# Antibody contacts on an Orientia TPR protein

The target is TPR repeat-containing protein 08 from Orientia tsutsugamushi, or possibly one domain of it. The site, addressed here by an antibody Fv, spans several helices and adjoining loops.

Target sequence: MRLKELGQYQKAIEIFNTTILYKPDLAVAYYAKGISLCELWQHQKAIKHYGAAIQYNPNDADFYISKGISLYELGQHQEAIDLFRNWLR

Starting Fv: VH: QVQLVQSGAEVKKPGSSVKVSCKASGYTFTFSSMSWVRQAPGQGLEWMGRIQIYYGSTNYAQKFQGRVTITADKSTSTAYMELSSLRSEDTAVYYCAHLPVGLTSENDKFYWGQGTTVTVSS VL: QSVLTQPPSASGTPGQRVTISCSGSSSNIGSNGVNWYQQLPGTAPKLLIYDNNKRPRGVPDRFSGSKSGTSASLAISGLQSEDEADYYCAAKDDSLRAIVFGGGIKLTVL

Predicted starting complex, target first:
Amino acid sequence: MRLKELGQYQKAIEIFNTTILYKPDLAVAYYAKGISLCELWQHQKAIKHYGAAIQYNPNDADFYISKGISLYELGQHQEAIDLFRNWLR
Amino acid sequence: QVQLVQSGAEVKKPGSSVKVSCKASGYTFTFSSMSWVRQAPGQGLEWMGRIQIYYGSTNYAQKFQGRVTITADKSTSTAYMELSSLRSEDTAVYYCAHLPVGLTSENDKFYWGQGTTVTVSS
Amino acid sequence: QSVLTQPPSASGTPGQRVTISCSGSSSNIGSNGVNWYQQLPGTAPKLLIYDNNKRPRGVPDRFSGSKSGTSASLAISGLQSEDEADYYCAAKDDSLRAIVFGGGIKLTVL
Repeated sequence: MRLKELGQYQKAIEIFNTTILYKPDLAVAYYAKGISLCELWQHQKAIKHYGAAIQYNPNDADFYISKGISLYELGQHQEAIDLFRNWLR
Repeated sequence: QVQLVQSGAEVKKPGSSVKVSCKASGYTFTFSSMSWVRQAPGQGLEWMGRIQIYYGSTNYAQKFQGRVTITADKSTSTAYMELSSLRSEDTAVYYCAHLPVGLTSENDKFYWGQGTTVTVSS
Repeated sequence: QSVLTQPPSASGTPGQRVTISCSGSSSNIGSNGVNWYQQLPGTAPKLLIYDNNKRPRGVPDRFSGSKSGTSASLAISGLQSEDEADYYCAAKDDSLRAIVFGGGIKLTVL
């Protein structure tokens, strides 16, 4: 893994922060920020932004799946499993 | 009950490749990550890389970048590590393992495979 | 050279308290939680301490961890013969975006 790739994720977060500033209810911007944070292994922060994405659009499966994956990375396995089960069925 | 079961020992010639498997059971494989760690005889632990299985995204230690490939087969709950252009200094025990990053609470056990000995000799 | 520095060995007698150190930098121990792994002879490592000072289920409370700045410590009280093992500190390194280990410390119980 390269320092160039780390800079790309950090720059992406800045872009999504600007997007959120101009469109504070755009769920996909929070989701995209969460993905970038996840790639930086910042799972606690990623969960926060996936939660915001769900708040603004509760019908996108990817938001729940991604939140569950970050919960799983933090050792909150049962919470992650329950999140997947509740959404997927 | 979580288990990580690795493939058997291998003897390889320099310049060849090895692919070690790690079959997982007893947990939700697809939502987890899998790391590979090696330990040369009498030496310490060396992280090689990991895969987040759902995304298929990989992360390799710089030392192994270009020689290591980590993959997973969701249908068989099996992770793989392939190391190419083998040298004698690649002789080691290779482990698959759950190596948490940022763990703040623990609700399940974190496991290591039993290890796979790879010997590189001419 | 390991990214995290540990002394190569330590020793103690049964019943004693032993402290094992681990030194890193601001990009790893200084910014991220420290995990400790125990490796008994001939076996795979196992998680002993996570997030600096937390014990997984099944790890006795005589094992304790702490962190100050860029250094971490593992303490073993009431030392027992079965504690003879190699001990590794580990942490995420933000600059390398990697998991880094100490070189390991061999604990001998006399």

All structures and binding outcomes here are computed, not measured. Antibody residues carry HC (heavy chain) or LC (light chain), and all others belong to the target. Numbering is sequential along each chain. The baseline is the best design so far, initially the starting Fv.

## Heavy-chain loops and CDR-L3

What are HC T28S, HC G102R, HC N107E and LC L96F together likely to do to binding?

Prediction: Likely diminish it greatly. In the baseline, HC T28 rests against target Y72 and HC N107 hydrogen-bonds to the backbone of G75. HC G102 and LC L96 make little or no contact. The variant cannot be placed reliably, so the cause remains open.

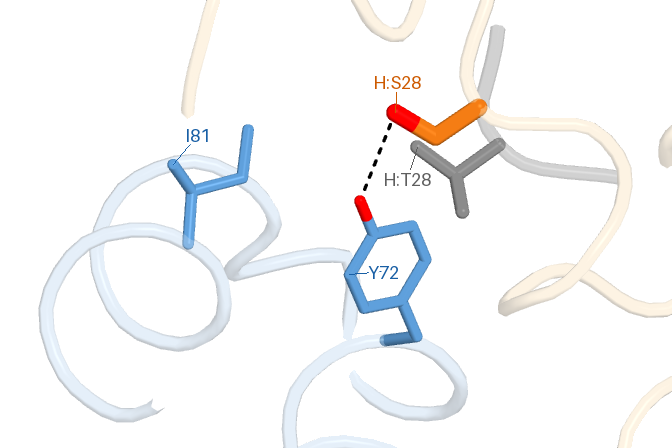
HC T28S near target Y72 and I81, with the old side chain gray, the new one orange and target residues blue. The close-ups each come from a single predicted structure, whose polar contacts are dashed; only those that persist from model to model count as bonds in the text.

Is the HC Y55G, HC N59D, LC A98F variant predicted to bind the target worse than the baseline?

Prediction: Yes, far worse. HC Y55 lies against target I35 and I69 and hydrogen-bonds to S66. HC N59 hydrogen-bonds to W41, which LC A98 only grazes. Deleting the tyrosine ring plausibly leaves a gap, but no dependable pose confirms this.

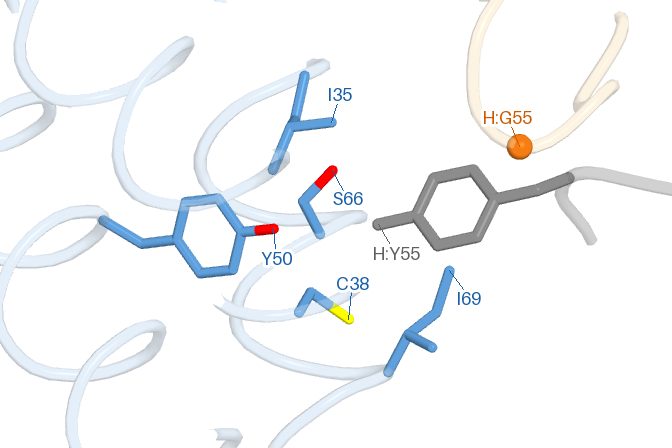
HC Y55G with target I35, S66 and I69.

Is LC R97Y predicted to improve on the baseline?

Prediction: No, they are roughly equal. This CDR-L3 arginine forms a salt bridge with target E39 and hydrogen-bonds to its backbone. Tyrosine gives those up, keeps contact with L6, reaches L40 and hydrogen-bonds to Q10. The exchange appears to balance, and the baseline stays.

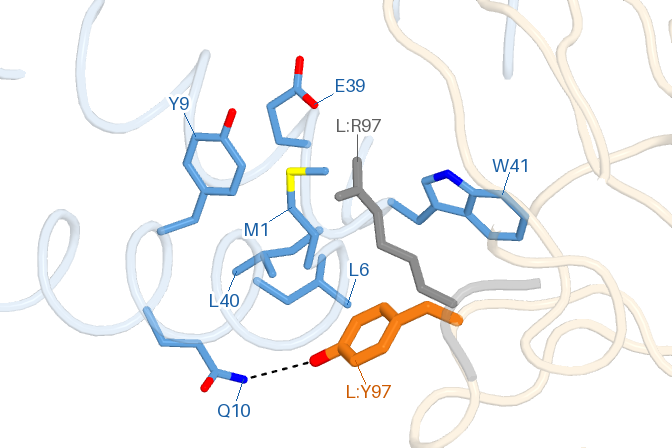
LC R97Y with target L6, Q10, E39 and L40.

## CDR-H2 and the target helices

Is a gain, a loss or no change expected from HC S57P?

Prediction: A large loss. The serine only brushes target E39, so its contacts do not explain the result, and the variant has no trustworthy pose. Proline restricts the backbone and lacks an amide hydrogen, which may distort CDR-H2.

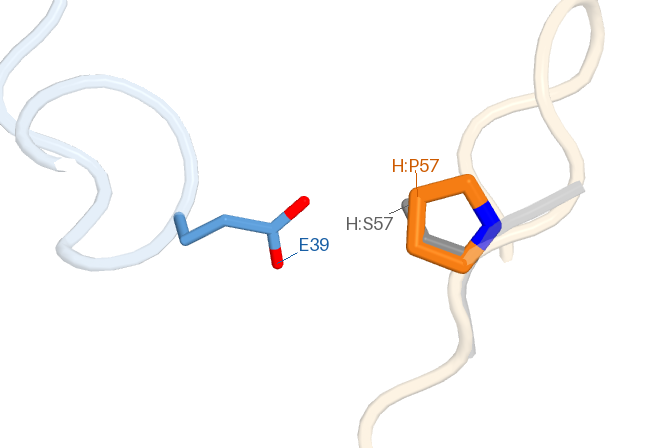
HC S57P laid onto the baseline pose beside target E39.

Is the HC Y54W, HC Y55F, HC N59R, LC D94E variant modelled as a worse binder than the baseline?

Prediction: Yes, much worse. HC Y54 ordinarily covers target I65 and I69, while LC D94 scarcely meets L6. The new contacts are uncertain, but phenylalanine lacks the hydroxyl that HC Y55 offers S66, and arginine may fit poorly where HC N59 meets W41.

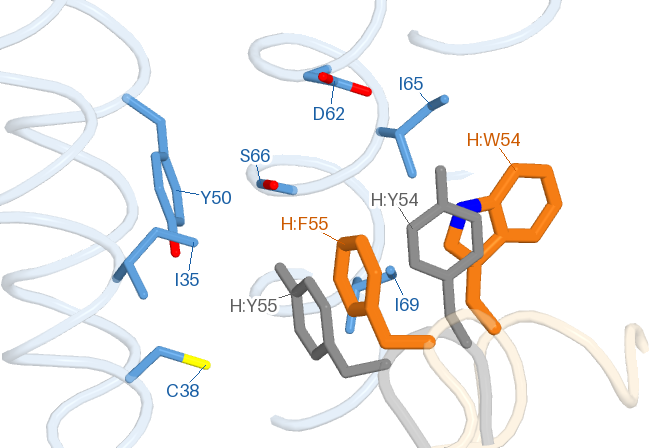
HC Y55F and HC Y54W with target I35, I65, S66 and I69.

How are HC Y54G, HC T104V, HC S105D and LC I99V likely to affect binding?

Prediction: Likely weaken it sharply. Glycine removes the ring covering target I65 and I69, and valine shortens LC I99, which sits against W41. The CDR-H3 positions only skim the L74 region. Lost nonpolar packing is a plausible cause, though the variant's placement is unresolved.

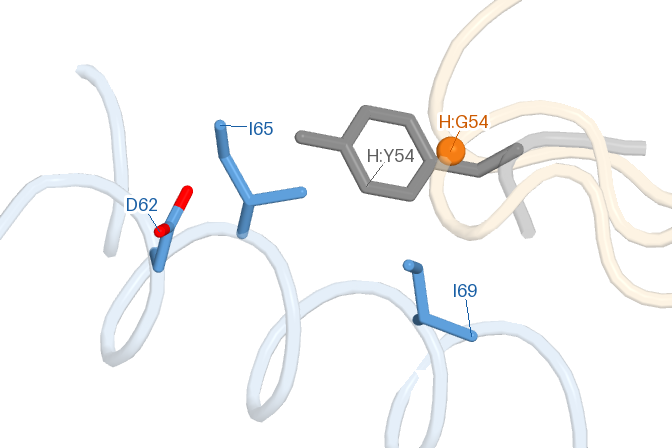
HC Y54G with target D62, I65 and I69.

Is the HC Y54V, HC N107S, LC D94Y design expected to bind the target worse than the baseline?

Prediction: Yes, by a wide margin. Valine is nonpolar but may be too short to replace tyrosine against target I65 and I69. Serine may likewise fall short of the G75 backbone, while LC D94Y adds bulk near L6. No reliable pose distinguishes these possibilities.

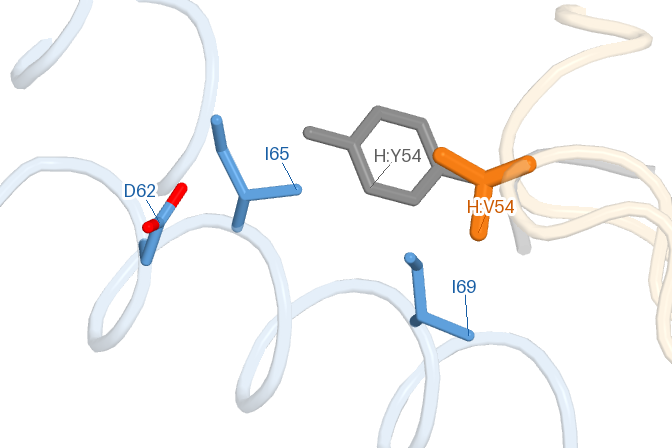
HC Y54V laid onto the baseline pose near target I65 and I69.

Are HC R50F, HC Y54V and HC E106N together a predicted improvement on the baseline?

Prediction: No, a large step backward. HC R50 leans on target W41 and forms a salt bridge with E73, which phenylalanine cannot do. The HC Y54 ring is also gone, whereas HC E106 has only marginal contact with G75 to lose. The resulting arrangement is uncertain.

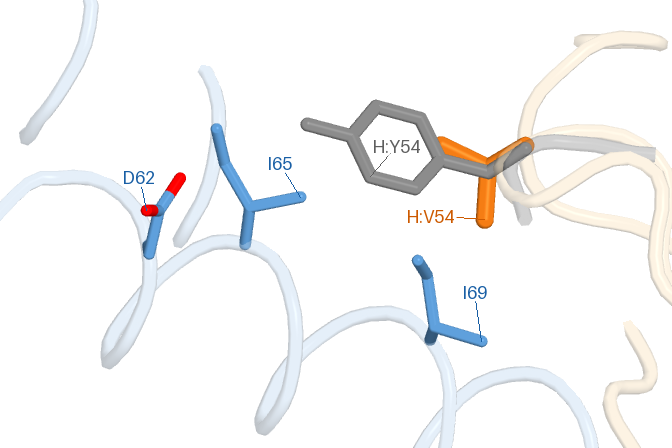
HC Y54V superimposed on the baseline pose, with target D62, I65 and I69.

## Around target W41 and L74

Gain, loss or no change in predicted binding from LC R97M?

Prediction: Gain. Methionine gives up arginine's bonds to target E39, keeps L6 and adds packing against M1, L40 and W41. Its flexible, nonpolar chain probably suits this patch, reaching M1 and W41 where neither arginine nor tyrosine does. Elsewhere, HC Q52 trades I69 packing for a hydrogen bond to E73, and HC L103 eases off L74. This design becomes the baseline.

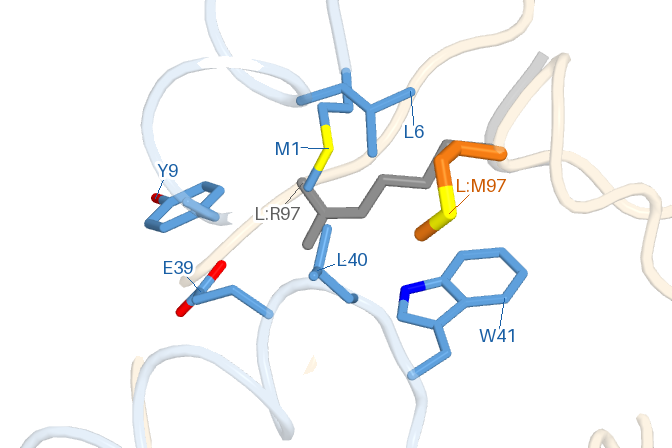
LC R97M with target M1, L6, E39, L40 and W41.

Is the HC Y27F, HC S57E, HC G102D, HC T104N variant computed to bind worse than the baseline?

Prediction: Yes, far worse. HC T104 rests on target L74, while HC Y27, HC S57 and HC G102 graze Y72, E39 and L74, respectively. New negative charges beside acidic E39 and nonpolar L74 may be unfavorable, although no credible pose is available to check.

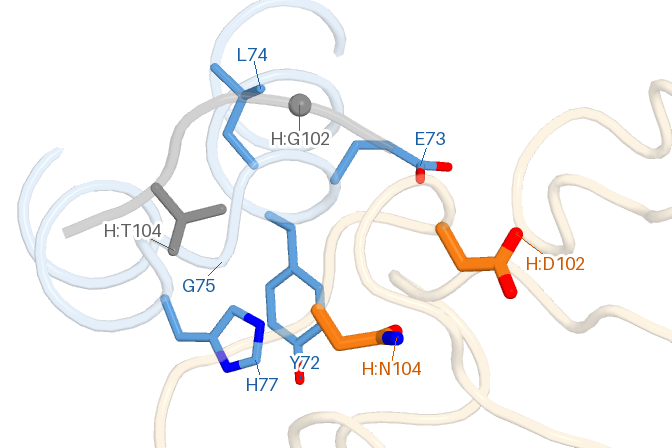
HC T104N and HC G102D laid onto the baseline pose near target E73, L74 and G75.

What are HC V101T, LC K92R, LC S95L and LC M97R likely to do to binding?

Prediction: Likely reduce it severely. HC V101, LC K92 and LC M97 all contact target W41, while LC S95 is peripheral. Restoring LC R97 undoes a predicted gain, and threonine brings polarity beside the tryptophan. Both may contribute, but the new contacts are unknown.

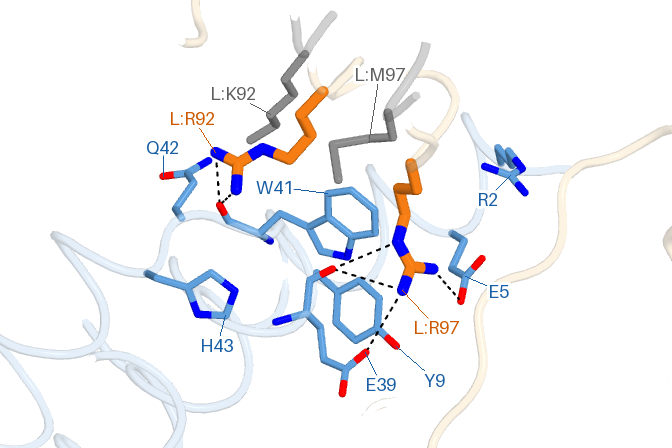
LC M97R and LC K92R with target E39, W41 and Q42.

Is the HC V101S, LC K92M, LC A98F design predicted to bind the target worse than the baseline?

Prediction: Yes, much worse. All these positions border target W41. Serine offers less nonpolar surface, methionine cannot reproduce lysine's hydrogen bond to the L40 backbone, and phenylalanine may crowd the site. These are inferences, as the model finds no convincing placement.

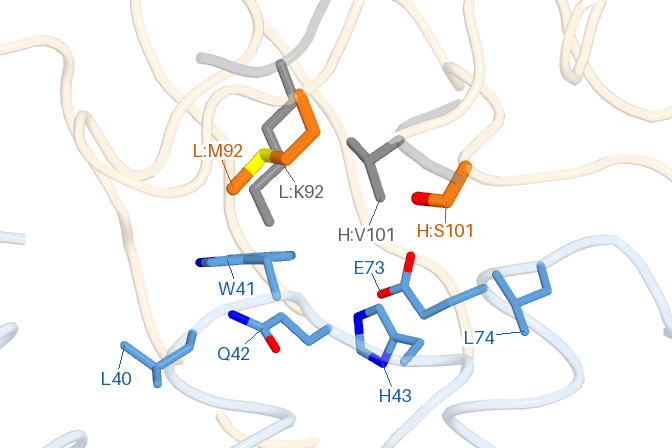
LC K92M and HC V101S with target L40 and W41.

## CDR-H1 and its neighbors

Would HC T28S, HC Y54N, HC L103F and HC K109R be expected to improve on the baseline?

Prediction: No, a step backward. HC S28 preserves the contacts with target Y72, HC R109 still meets H77, and HC F103 remains marginal. HC N54 keeps I69 but loses I65, and HC Q52 swaps its E73 hydrogen bond for I69 packing. Those losses may explain the decline.

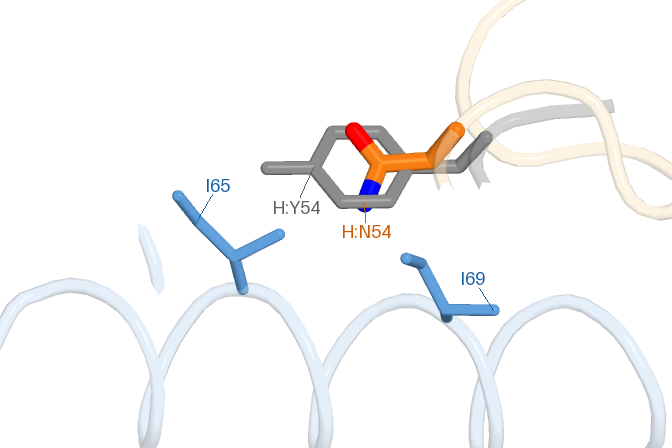
HC Y54N with target I65 and I69.

Is the computed result of HC S32L, HC S33F and LC A98M a gain, a loss or no change?

Prediction: A gain. HC F33 replaces a hydrogen bond to target E73 with packing against H43, I69 and E73. HC L32 still meets Y72, and LC M98, like alanine, hardly touches W41. HC F31 picks up I65, G68 and A80. Broader packing may outweigh the hydrogen bonds also lost at HC Q52 and HC N59. All three mutations enter the baseline.

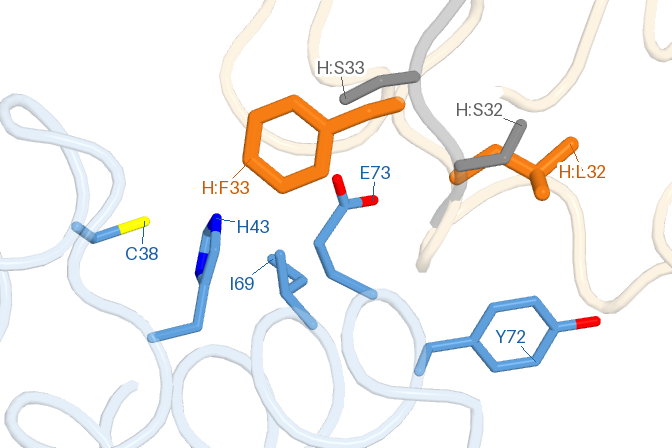
HC S33F and HC S32L with target H43, I69, Y72 and E73.

Is the HC T28I, HC L32S, HC F33S, HC D108A variant modelled as a worse binder than the baseline?

Prediction: No, it's better. HC I28 retains threonine's contacts with target Y72 and also reaches I81. HC A108 settles against G75, where aspartate has no steady contact. With the serines restored, CDR-H1 loses some packing, but HC S33 and HC Q52 hydrogen-bond to E73, HC N59 to W41, and HC T104 to the L74 backbone. Combining these bonds with new nonpolar contacts probably helps, though no mutation is isolated. This design becomes the baseline.

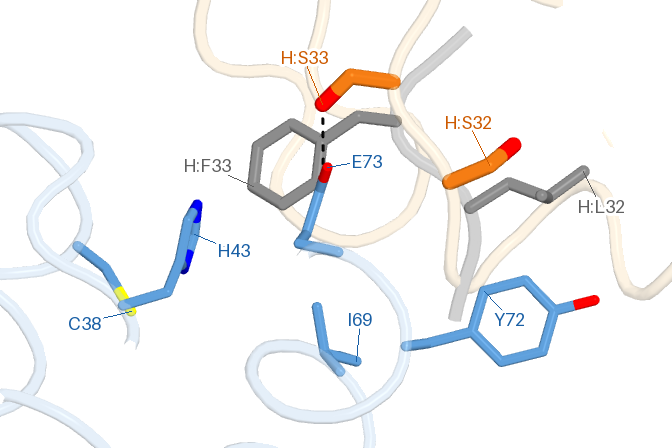
HC F33S and HC L32S with target H43, I69, Y72 and E73.

How are HC Y27F, HC F31R, HC Y54R and LC K92R likely to change binding?

Prediction: Likely diminish it greatly. HC F27 gains packing against target Y72, and HC R54 gains a salt bridge with D62. However, HC R31 and HC R54 replace aromatic rings with charged side chains over I65 and I69, which may be costly to bury. LC R92 hydrogen-bonds to the backbone of W41 instead of L40, and HC S33, HC N59 and HC T104 lose hydrogen bonding.

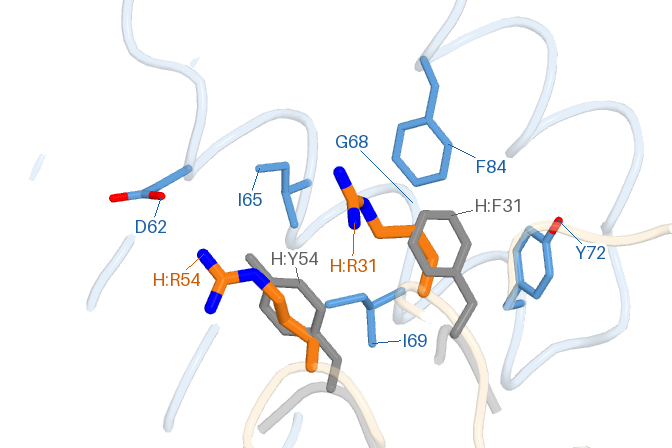
HC F31R and HC Y54R with target D62, I65, I69 and F84.

## The whole interface

The best design carries HC T28I, HC D108A, LC R97M and LC A98M. It is predicted to bind far better than the start, and its modelled interface is confident.

Final Fv: VH: QVQLVQSGAEVKKPGSSVKVSCKASGYIFTFSSMSWVRQAPGQGLEWMGRIQIYYGSTNYAQKFQGRVTITADKSTSTAYMELSSLRSEDTAVYYCAHLPVGLTSENAKFYWGQGTTVTVSS VL: QSVLTQPPSASGTPGQRVTISCSGSSSNIGSNGVNWYQQLPGTAPKLLIYDNNKRPRGVPDRFSGSKSGTSASLAISGLQSEDEADYYCAAKDDSLMMIVFGGGIKLTVL

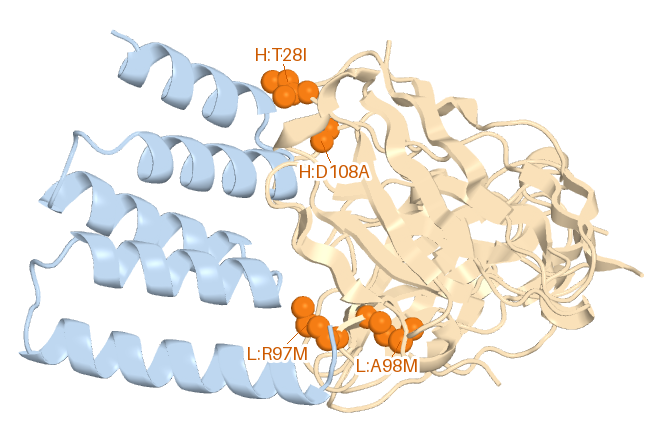
The final complex, with the target pale blue, the antibody pale orange and side chains that differ from the start as orange spheres.

The predictions favor surrounding target W41 with HC W47, HC V101, LC I99 and a flexible, nonpolar LC M97, supported by hydrogen bonds from HC N59 and LC K92. They favor aromatic HC F31, HC Y54 and HC Y55 over the patch formed by I35, I65 and I69. Target E73 pairs with positively charged HC R50 and polar HC S33 and HC Q52, although a design with HC F33 also fares well. Nonpolar HC I28 and small HC A108 extend the contacts to I81 and G75.

The predictions disfavor HC S57P and designs that shrink or charge the aromatic positions, disturb the W41 contacts, or put acids beside E39 and L74. Apart from the proline, these cautions rest on combined mutations, so each position's share remains uncertain.